# Designing a minibinder against an Mth938-like domain-containing protein

The target is an Mth938-like domain-containing protein from Betaproteobacteria.

Target sequence: MKLQPDSNQASYSISAQGQGFVEVNHVRHLQGICLGTDAAPEPWGCAGFAALTEADFTRLIALRPEIVIIGTGTQQQFPHPSLLQPLMAQGIGFEVMNTAAACRTYNILASEGRRVVAGLVVSPTNTGTPDDL

Starting binder sequence: GLSEEDLREAAEYLARRARESGASEVLPESGNYPERSYQMMGIFRDEDTGNRVMIDMILRDADSEEELIENAELFVYPLPPQ

The predicted pose of the binder on its target:
Amino acid sequence: MKLQPDSNQASYSISAQGQGFVEVNHVRHLQGICLGTDAAPEPWGCAGFAALTEADFTRLIALRPEIVIIGTGTQQQFPHPSLLQPLMAQGIGFEVMNTAAACRTYNILASEGRRVVAGLVVSPTNTGTPDDL
Amino acid sequence: GLSEEDLREAAEYLARRARESGASEVLPESGNYPERSYQMMGIFRDEDTGNRVMIDMILRDADSEEELIENAELFVYPLPPQ
Repeated sequence: MKLQPDSNQASYSISAQGQGFVEVNHVRHLQGICLGTDAAPEPWGCAGFAALTEADFTRLIALRPEIVIIGTGTQQQFPHPSLLQPLMAQGIGFEVMNTAAACRTYNILASEGRRVVAGLVVSPTNTGTPDDL
Repeated sequence: GLSEEDLREAAEYLARRARESGASEVLPESGNYPERSYQMMGIFRDEDTGNRVMIDMILRDADSEEELIENAELFVYPLPPQ
């Protein structure tokens, strides 16, 4: 009726998120991903938040972001400051939040025409229980 | 601004997308996942004003589609003009 579905200007938008998945352009991913407004989703942070390294953050920088959004899983967690050093050194703004909020923020920033890159940790249904290992 | 009816229609659209995205059935009927929630996101244009909004809908366990939509949490974010 009054509200009609519209499109994001970005090539890649997050269409859904839940326990154990993130969906980009209606395609479901069962592990962590990184993506950008013009960069297709690729595996990222798949071993979980605690296993992130500086190299993982350098991969995000390679996508040439104006701003980086980090989704840390079901709970917000703060990465060790040394992991964020490459972003700070290049003057790239970043925000850290749980993955649900990150998906929402990514979509808002992408719809504003900004070059946003997201790294999204996807929490398994049982937080890495033997069934997920 | 937006009426409850306008938001309900958007919620119904997002609920249909949730079913189509591989839940394969209505979330409460997909079995033994009563506490599972899904976050569905969509961008909408208000045809009367031309303004865009992003709707973020949290779907929770419910006994029917009507209850699913009524129990959903909707977050509506105004978007800037294109």

All structures and effects on binding described here are computed predictions, not laboratory measurements.

## Trial 1

The starting binder is the first working design, and its M40, on the first strand, rests against target A16. Would M40A hurt how it sticks to the target?

Result: No, the prediction shows no real effect, and the mutation is not kept. Alanine only grazes target S15 and A16, so a long side chain here seems dispensable.

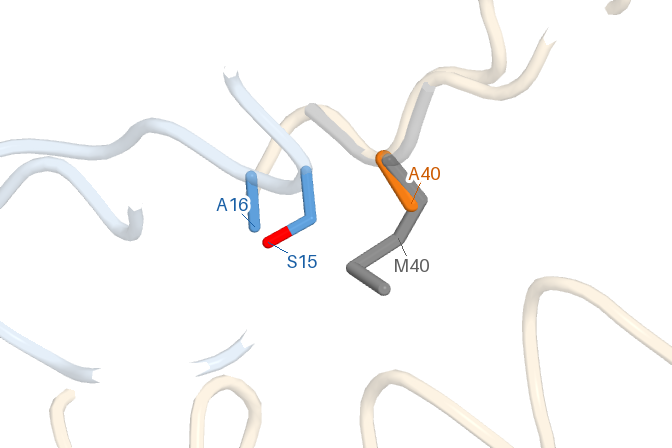
M40A near target S15 and A16, with the old side chain gray, the new one orange and target residues blue. Dashes in these pictures mark polar contacts in a single prediction; the text follows the consensus of the predictions, so the two can differ.

## Trial 2

Binder E9, in the first helix, touches target M1. Binder Q39, on the first strand, contacts and hydrogen-bonds to target Q17 and A100. Claim: a variant with E9M and Q39S binds about as well as the working design. True or false?

Result: True, predicted binding is about equal, and neither mutation is kept. Binder M9 has no steady partner, while S39 retains only the backbone bond to target Q17, which may be the part that matters.

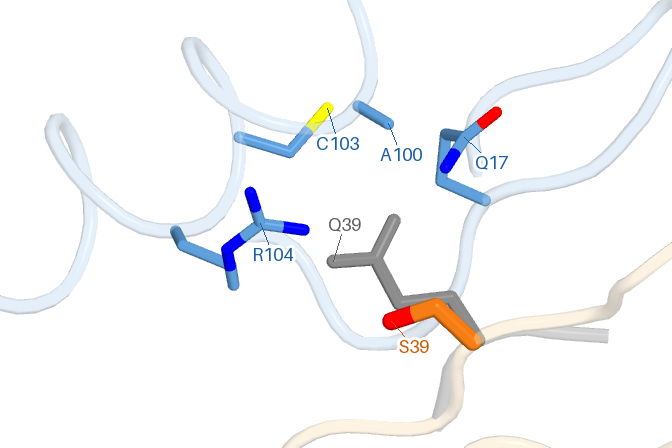
Q39S with target Q17, A100, C103 and R104.

## Trial 3

Binder I43, on the first strand, pairs backbones with target D6 and touches D6 and N8. Binder E47, in the following loop, pairs backbones with target K2 and touches Q4. Is a variant with I43S and E47L an improvement?

Result: No, it is predicted to be a large step backward and is discarded. The binder can no longer be placed reliably on the target. Losing isoleucine, a good strand former, may be responsible, but this trial cannot separate the two mutations.

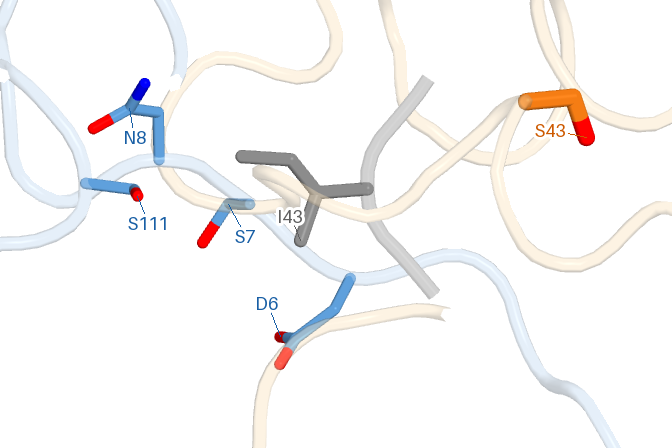
I43S, laid onto the earlier design's pose, with target D6, S7, N8 and S111.

## Trial 4

Binder L2, in the opening loop, lies against target K2 and L3. Does L2P impair binding?

Result: No, predicted binding is left intact, though without a gain L2 stays. Proline still touches target L3, and the lost contact with target K2 appears to matter little.

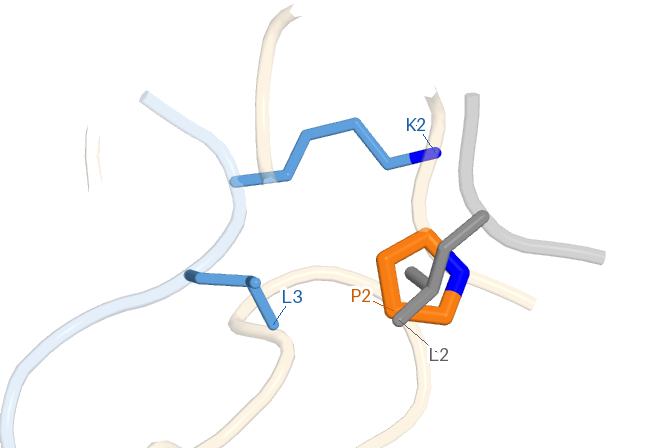
L2P with target K2 and L3.

## Trial 5

Binder I43 sits against target D6 and N8, bonding to the backbone of the former. Could I43P weaken the interaction?

Result: Yes, it is expected to weaken it greatly, so I43 stays. No convincing bound arrangement emerges. Proline lacks an amide hydrogen and restricts the backbone, which probably disrupts the strand's pairing with the target.

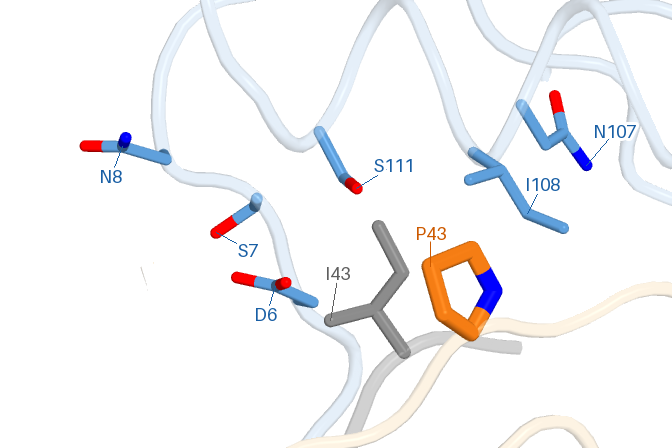
I43P with target D6, S7, N8, N107, I108 and S111.

## Trial 6

Binder R45, on the first strand, pairs backbones with target Q4 and forms a salt bridge with target D6. Would R45K hurt the binder's hold?

Result: No, the modelled hold hardly changes, and R45 stays. Lysine keeps the backbone bond and still touches target D6 without the salt bridge, suggesting that the charge pair contributes little.

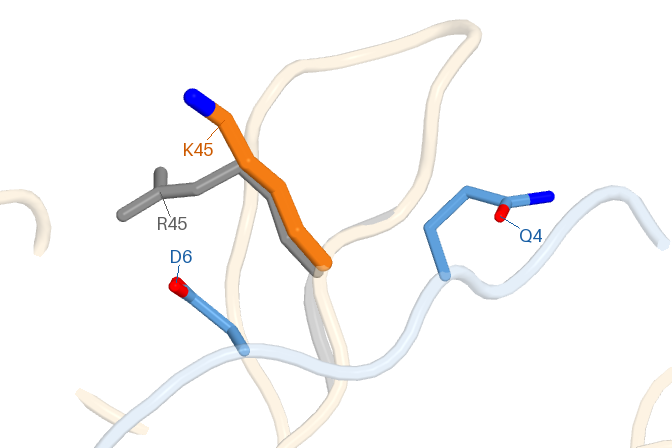
R45K with target Q4 and D6.

## Trial 7

Binder E47 shares a backbone hydrogen bond with target K2 and leans on target Q4. Claim: the E47P variant and the working design bind about equally. True or false?

Result: True, they are predicted to be about equal, and E47 stays. Proline gives up the backbone bond but still meets target Q4. This loop seems more forgiving of proline than the middle of the strand.

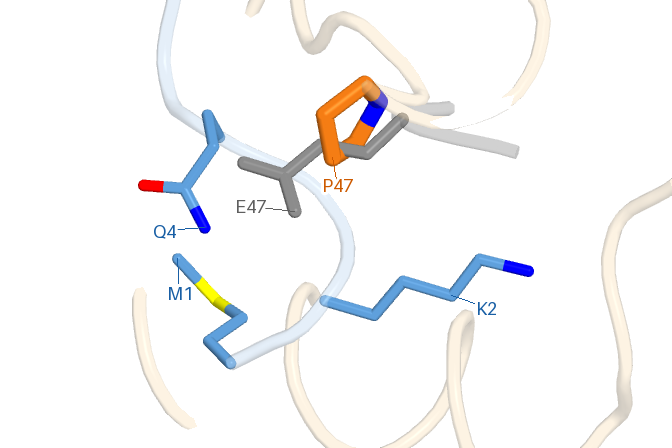
E47P with target M1, K2 and Q4.

## Trial 8

Binder D46, at the end of the first strand, forms a salt bridge with target K2. Is the D46Q variant an improvement over the working design?

Result: No, predicted binding is far worse, and D46 stays. The complex is too uncertain to read contacts from. The lost charge pair is a tempting explanation, but it also disappears harmlessly in trials 2 and 4. Aspartate may instead help shape the turn that follows.

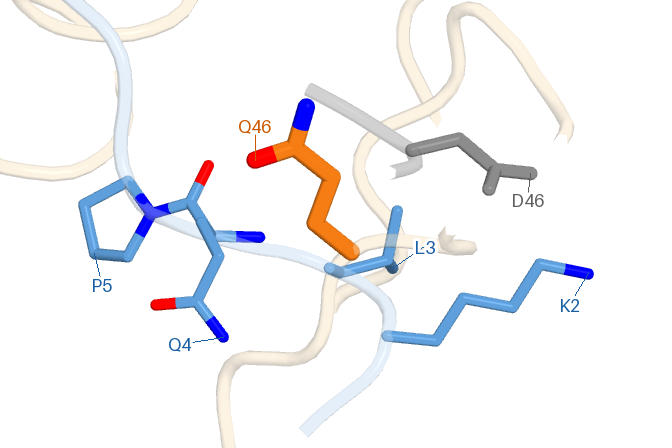
D46Q, laid onto the earlier design's pose, with target K2, L3, Q4 and P5.

## Trial 9

Binder F44, on the first strand, lies across target L3, Q4 and P5. Binder L79, in the closing loop, touches target S111. Do F44S and L79H together impair binding?

Result: Yes, predicted binding is severely impaired, and both are dropped. The binder finds no dependable position. Removing the ring that covers the target's leucine and proline is a plausible cause, although L79H may share the blame.

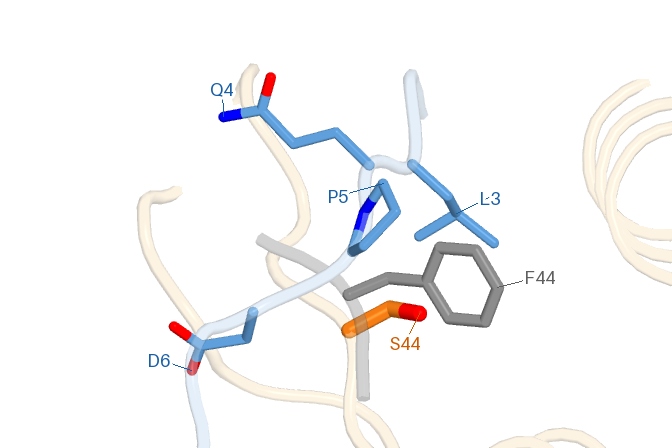
F44S with target L3, Q4, P5 and D6.

## Trial 10

Binder M41, on the first strand, reaches among target I14, A16 and C103 and pairs backbones with target S15. Could M41V weaken the interaction?

Result: Yes, it is predicted to weaken it, so M41 stays. Valine preserves the backbone bond but loses all three packing contacts. It is apparently too short to fill this nonpolar pocket.

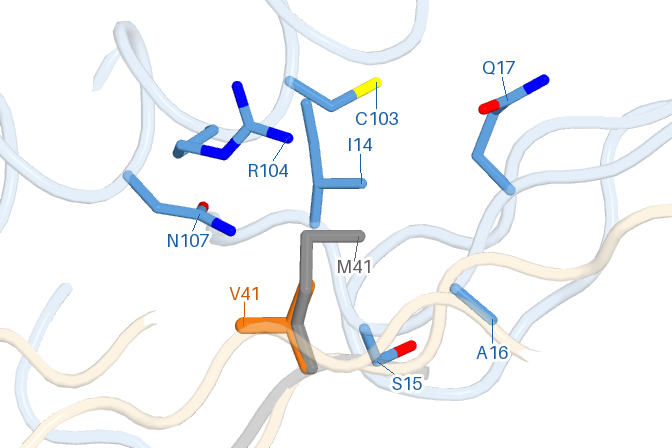
M41V with target I14, S15, A16 and C103.

## Trial 11

Binder D46 closes the first strand, its charge paired with target K2. Would D46P hurt how the binder sticks?

Result: Yes, it is predicted to hurt badly, and it is rejected. No trustworthy complex emerges. With both glutamine and proline failing, the likeliest reading is that the local backbone shape depends on aspartate.

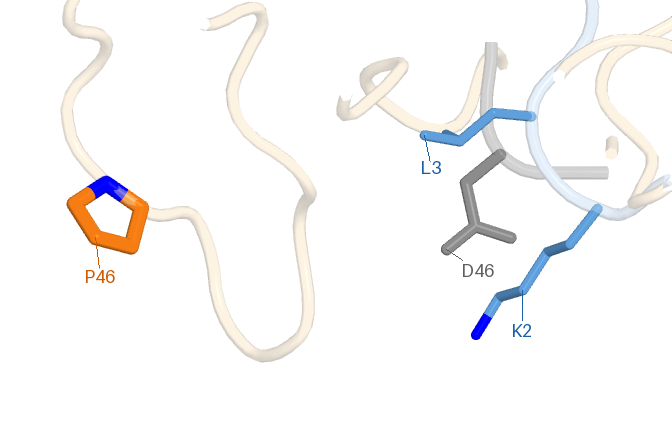
D46P, laid onto the earlier design's pose, with target K2 and L3.

## Trial 12

Binder D6, in the first helix, touches target K2 and L3. Binder M54, on the second strand, touches target I108. Claim: a variant with D6K and M54F binds about as well as the working design. True or false?

Result: False, the variant is predicted to bind better, and both mutations join the working design. Binder K6 meets target M1 and L3, while binder F54 spreads over R104, N107 and I108 on the target's helix. Binder D48 also shifts toward target M1. The ring's broader coverage could explain the gain, but neither mutation is tested alone.

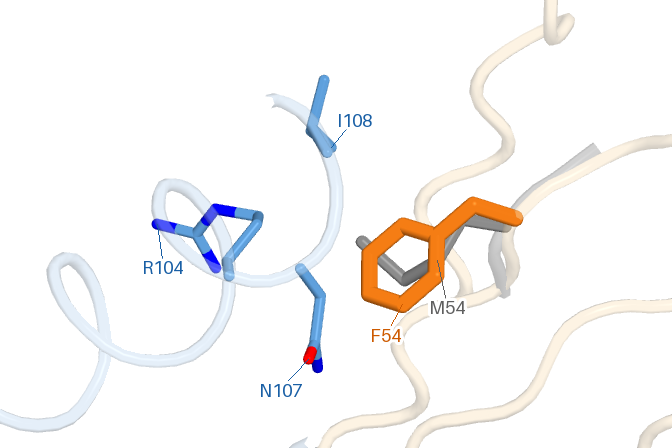
M54F with target R104, N107 and I108.

## Trial 13

Binder K6 now touches target M1 and L3, and binder I43 still lies against target D6 and N8. Is a variant with K6D and I43P an improvement?

Result: No, it is a predicted step backward, so K6 and I43 stay. The restored aspartate returns to target K2 and L3. Proline keeps a backbone bond with target D6 but loses target N8, and binder Q39 and M41 each lose some packing. The penalty is milder than in trial 5, yet a distorted strand fits both results. K6D may also contribute.

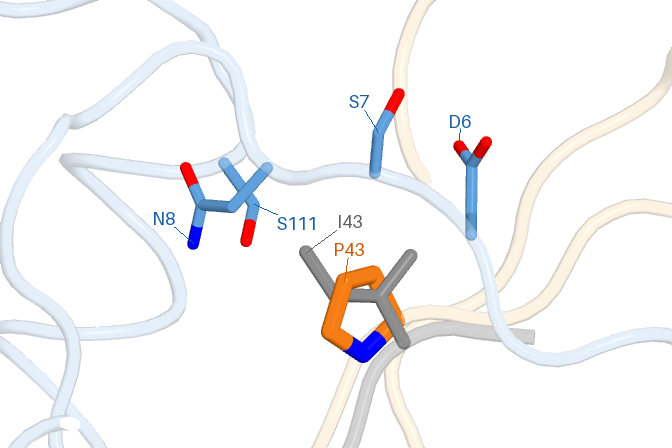
I43P with target D6, S7, N8 and S111.

## Trial 14

Binder D48, in the loop after the first strand, touches target M1. Does D48T impair binding?

Result: Yes, computed binding is impaired, and D48 stays. Threonine makes no lasting contact, binder K6 loses target M1, and binder R17 loses its bond to target S15. Aspartate often suits tight turns, so a branched replacement may unsettle this loop.

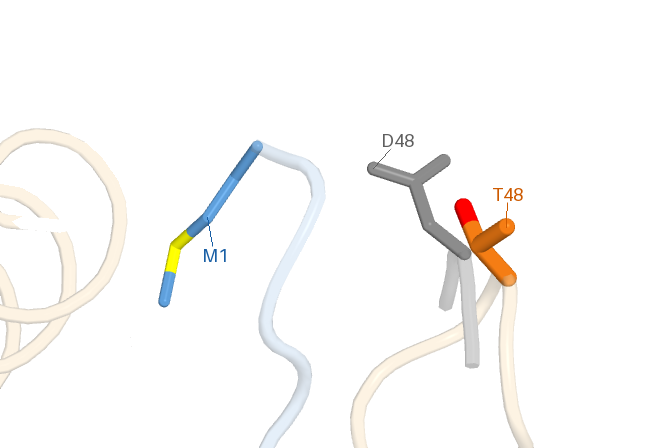
D48T with target M1.

## Trial 15

In the working design, binder E47 touches target K2 and Q4, with a backbone bond to the first and a hydrogen bond to the second. Could E47D weaken the interaction?

Result: Unlikely, as the predicted strength stays similar, and E47 remains. Aspartate makes the same contacts, so the shorter acid seems to reach far enough.

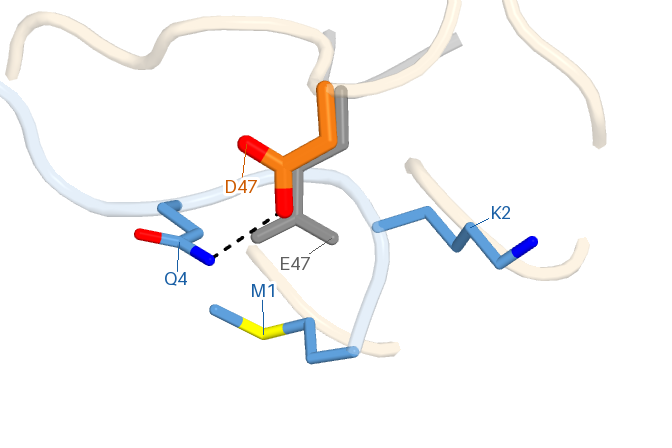
E47D with target M1, K2 and Q4.

## Trial 16

Binder V26 lies in a loop and has no consistent contact with the target. Would V26L hurt the binder's hold?

Result: No, it is actually predicted to help, and L26 enters the working design. Leucine has no steady target contact here either. Elsewhere, binder E9 gains a hydrogen bond to the backbone of target K2, and contacts around target M1 rearrange. These shifts do not clearly explain the gain, which might come from packing within the binder.

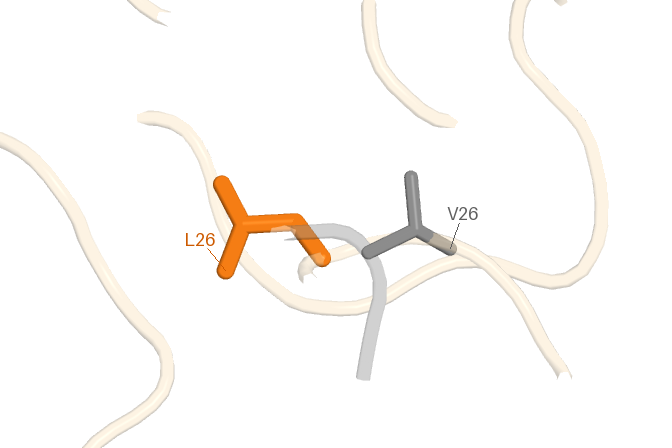
V26L, with no target residue close enough to draw.

## Trial 17

Binder Y33, in the loop before the first strand, makes no regular contact with the target. Claim: the Y33P variant and the working design bind about equally. True or false?

Result: False, the variant is predicted to bind better, and P33 is kept. Proline also stays clear of the target, so contacts offer no explanation. It may stiffen the loop and help position the strand.

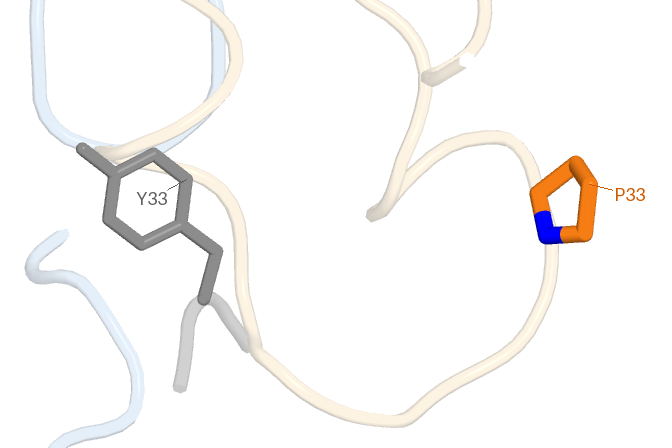
Y33P, with the old binder laid onto the new pose and no target residue close enough to draw.

## What this target wants from a binder

The best design carries D6K, V26L, Y33P and M54F. It is predicted to bind far better than the start, with a confidently modelled interface in which binder L26 now touches target F21 and R28.

Final binder sequence: GLSEEKLREAAEYLARRARESGASELLPESGNPPERSYQMMGIFRDEDTGNRVFIDMILRDADSEEELIENAELFVYPLPPQ

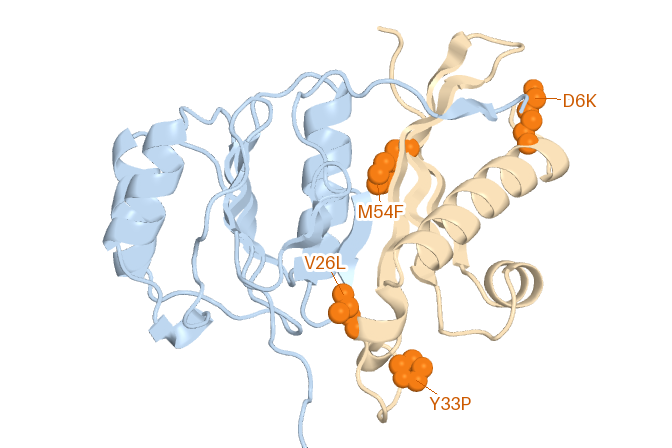
The final complex, with the target pale blue, the binder pale orange and the side chains that differ from the start as orange spheres.

The predictions favor a binder strand that pairs backbones with the target: binder Q39 and M41 with target Q17 and S15, and binder I43 and R45 with target D6 and Q4. Along it, they prefer a long nonpolar side chain at 41, reaching target I14, A16 and C103, and a strand former such as isoleucine at 43.

They also appear to favor aromatic rings at binder 44, over target L3 to P5, and at binder 54, against target R104, N107 and I108. That evidence, like the case for binder K6, comes only from paired mutations. Aspartates at binder 46 and 48, leucine at 26 and proline at 33 are preferred too, perhaps for shaping the binder itself.

Binder positions 2, 9, 39, 40 and 45 tolerate the replacements tried, and 47 accepts proline or aspartate, all without predicted gain. The predictions argue against proline at 43, valine at 41, glutamine or proline at 46, threonine at 48, and the pairs that put serine at 43 or 44.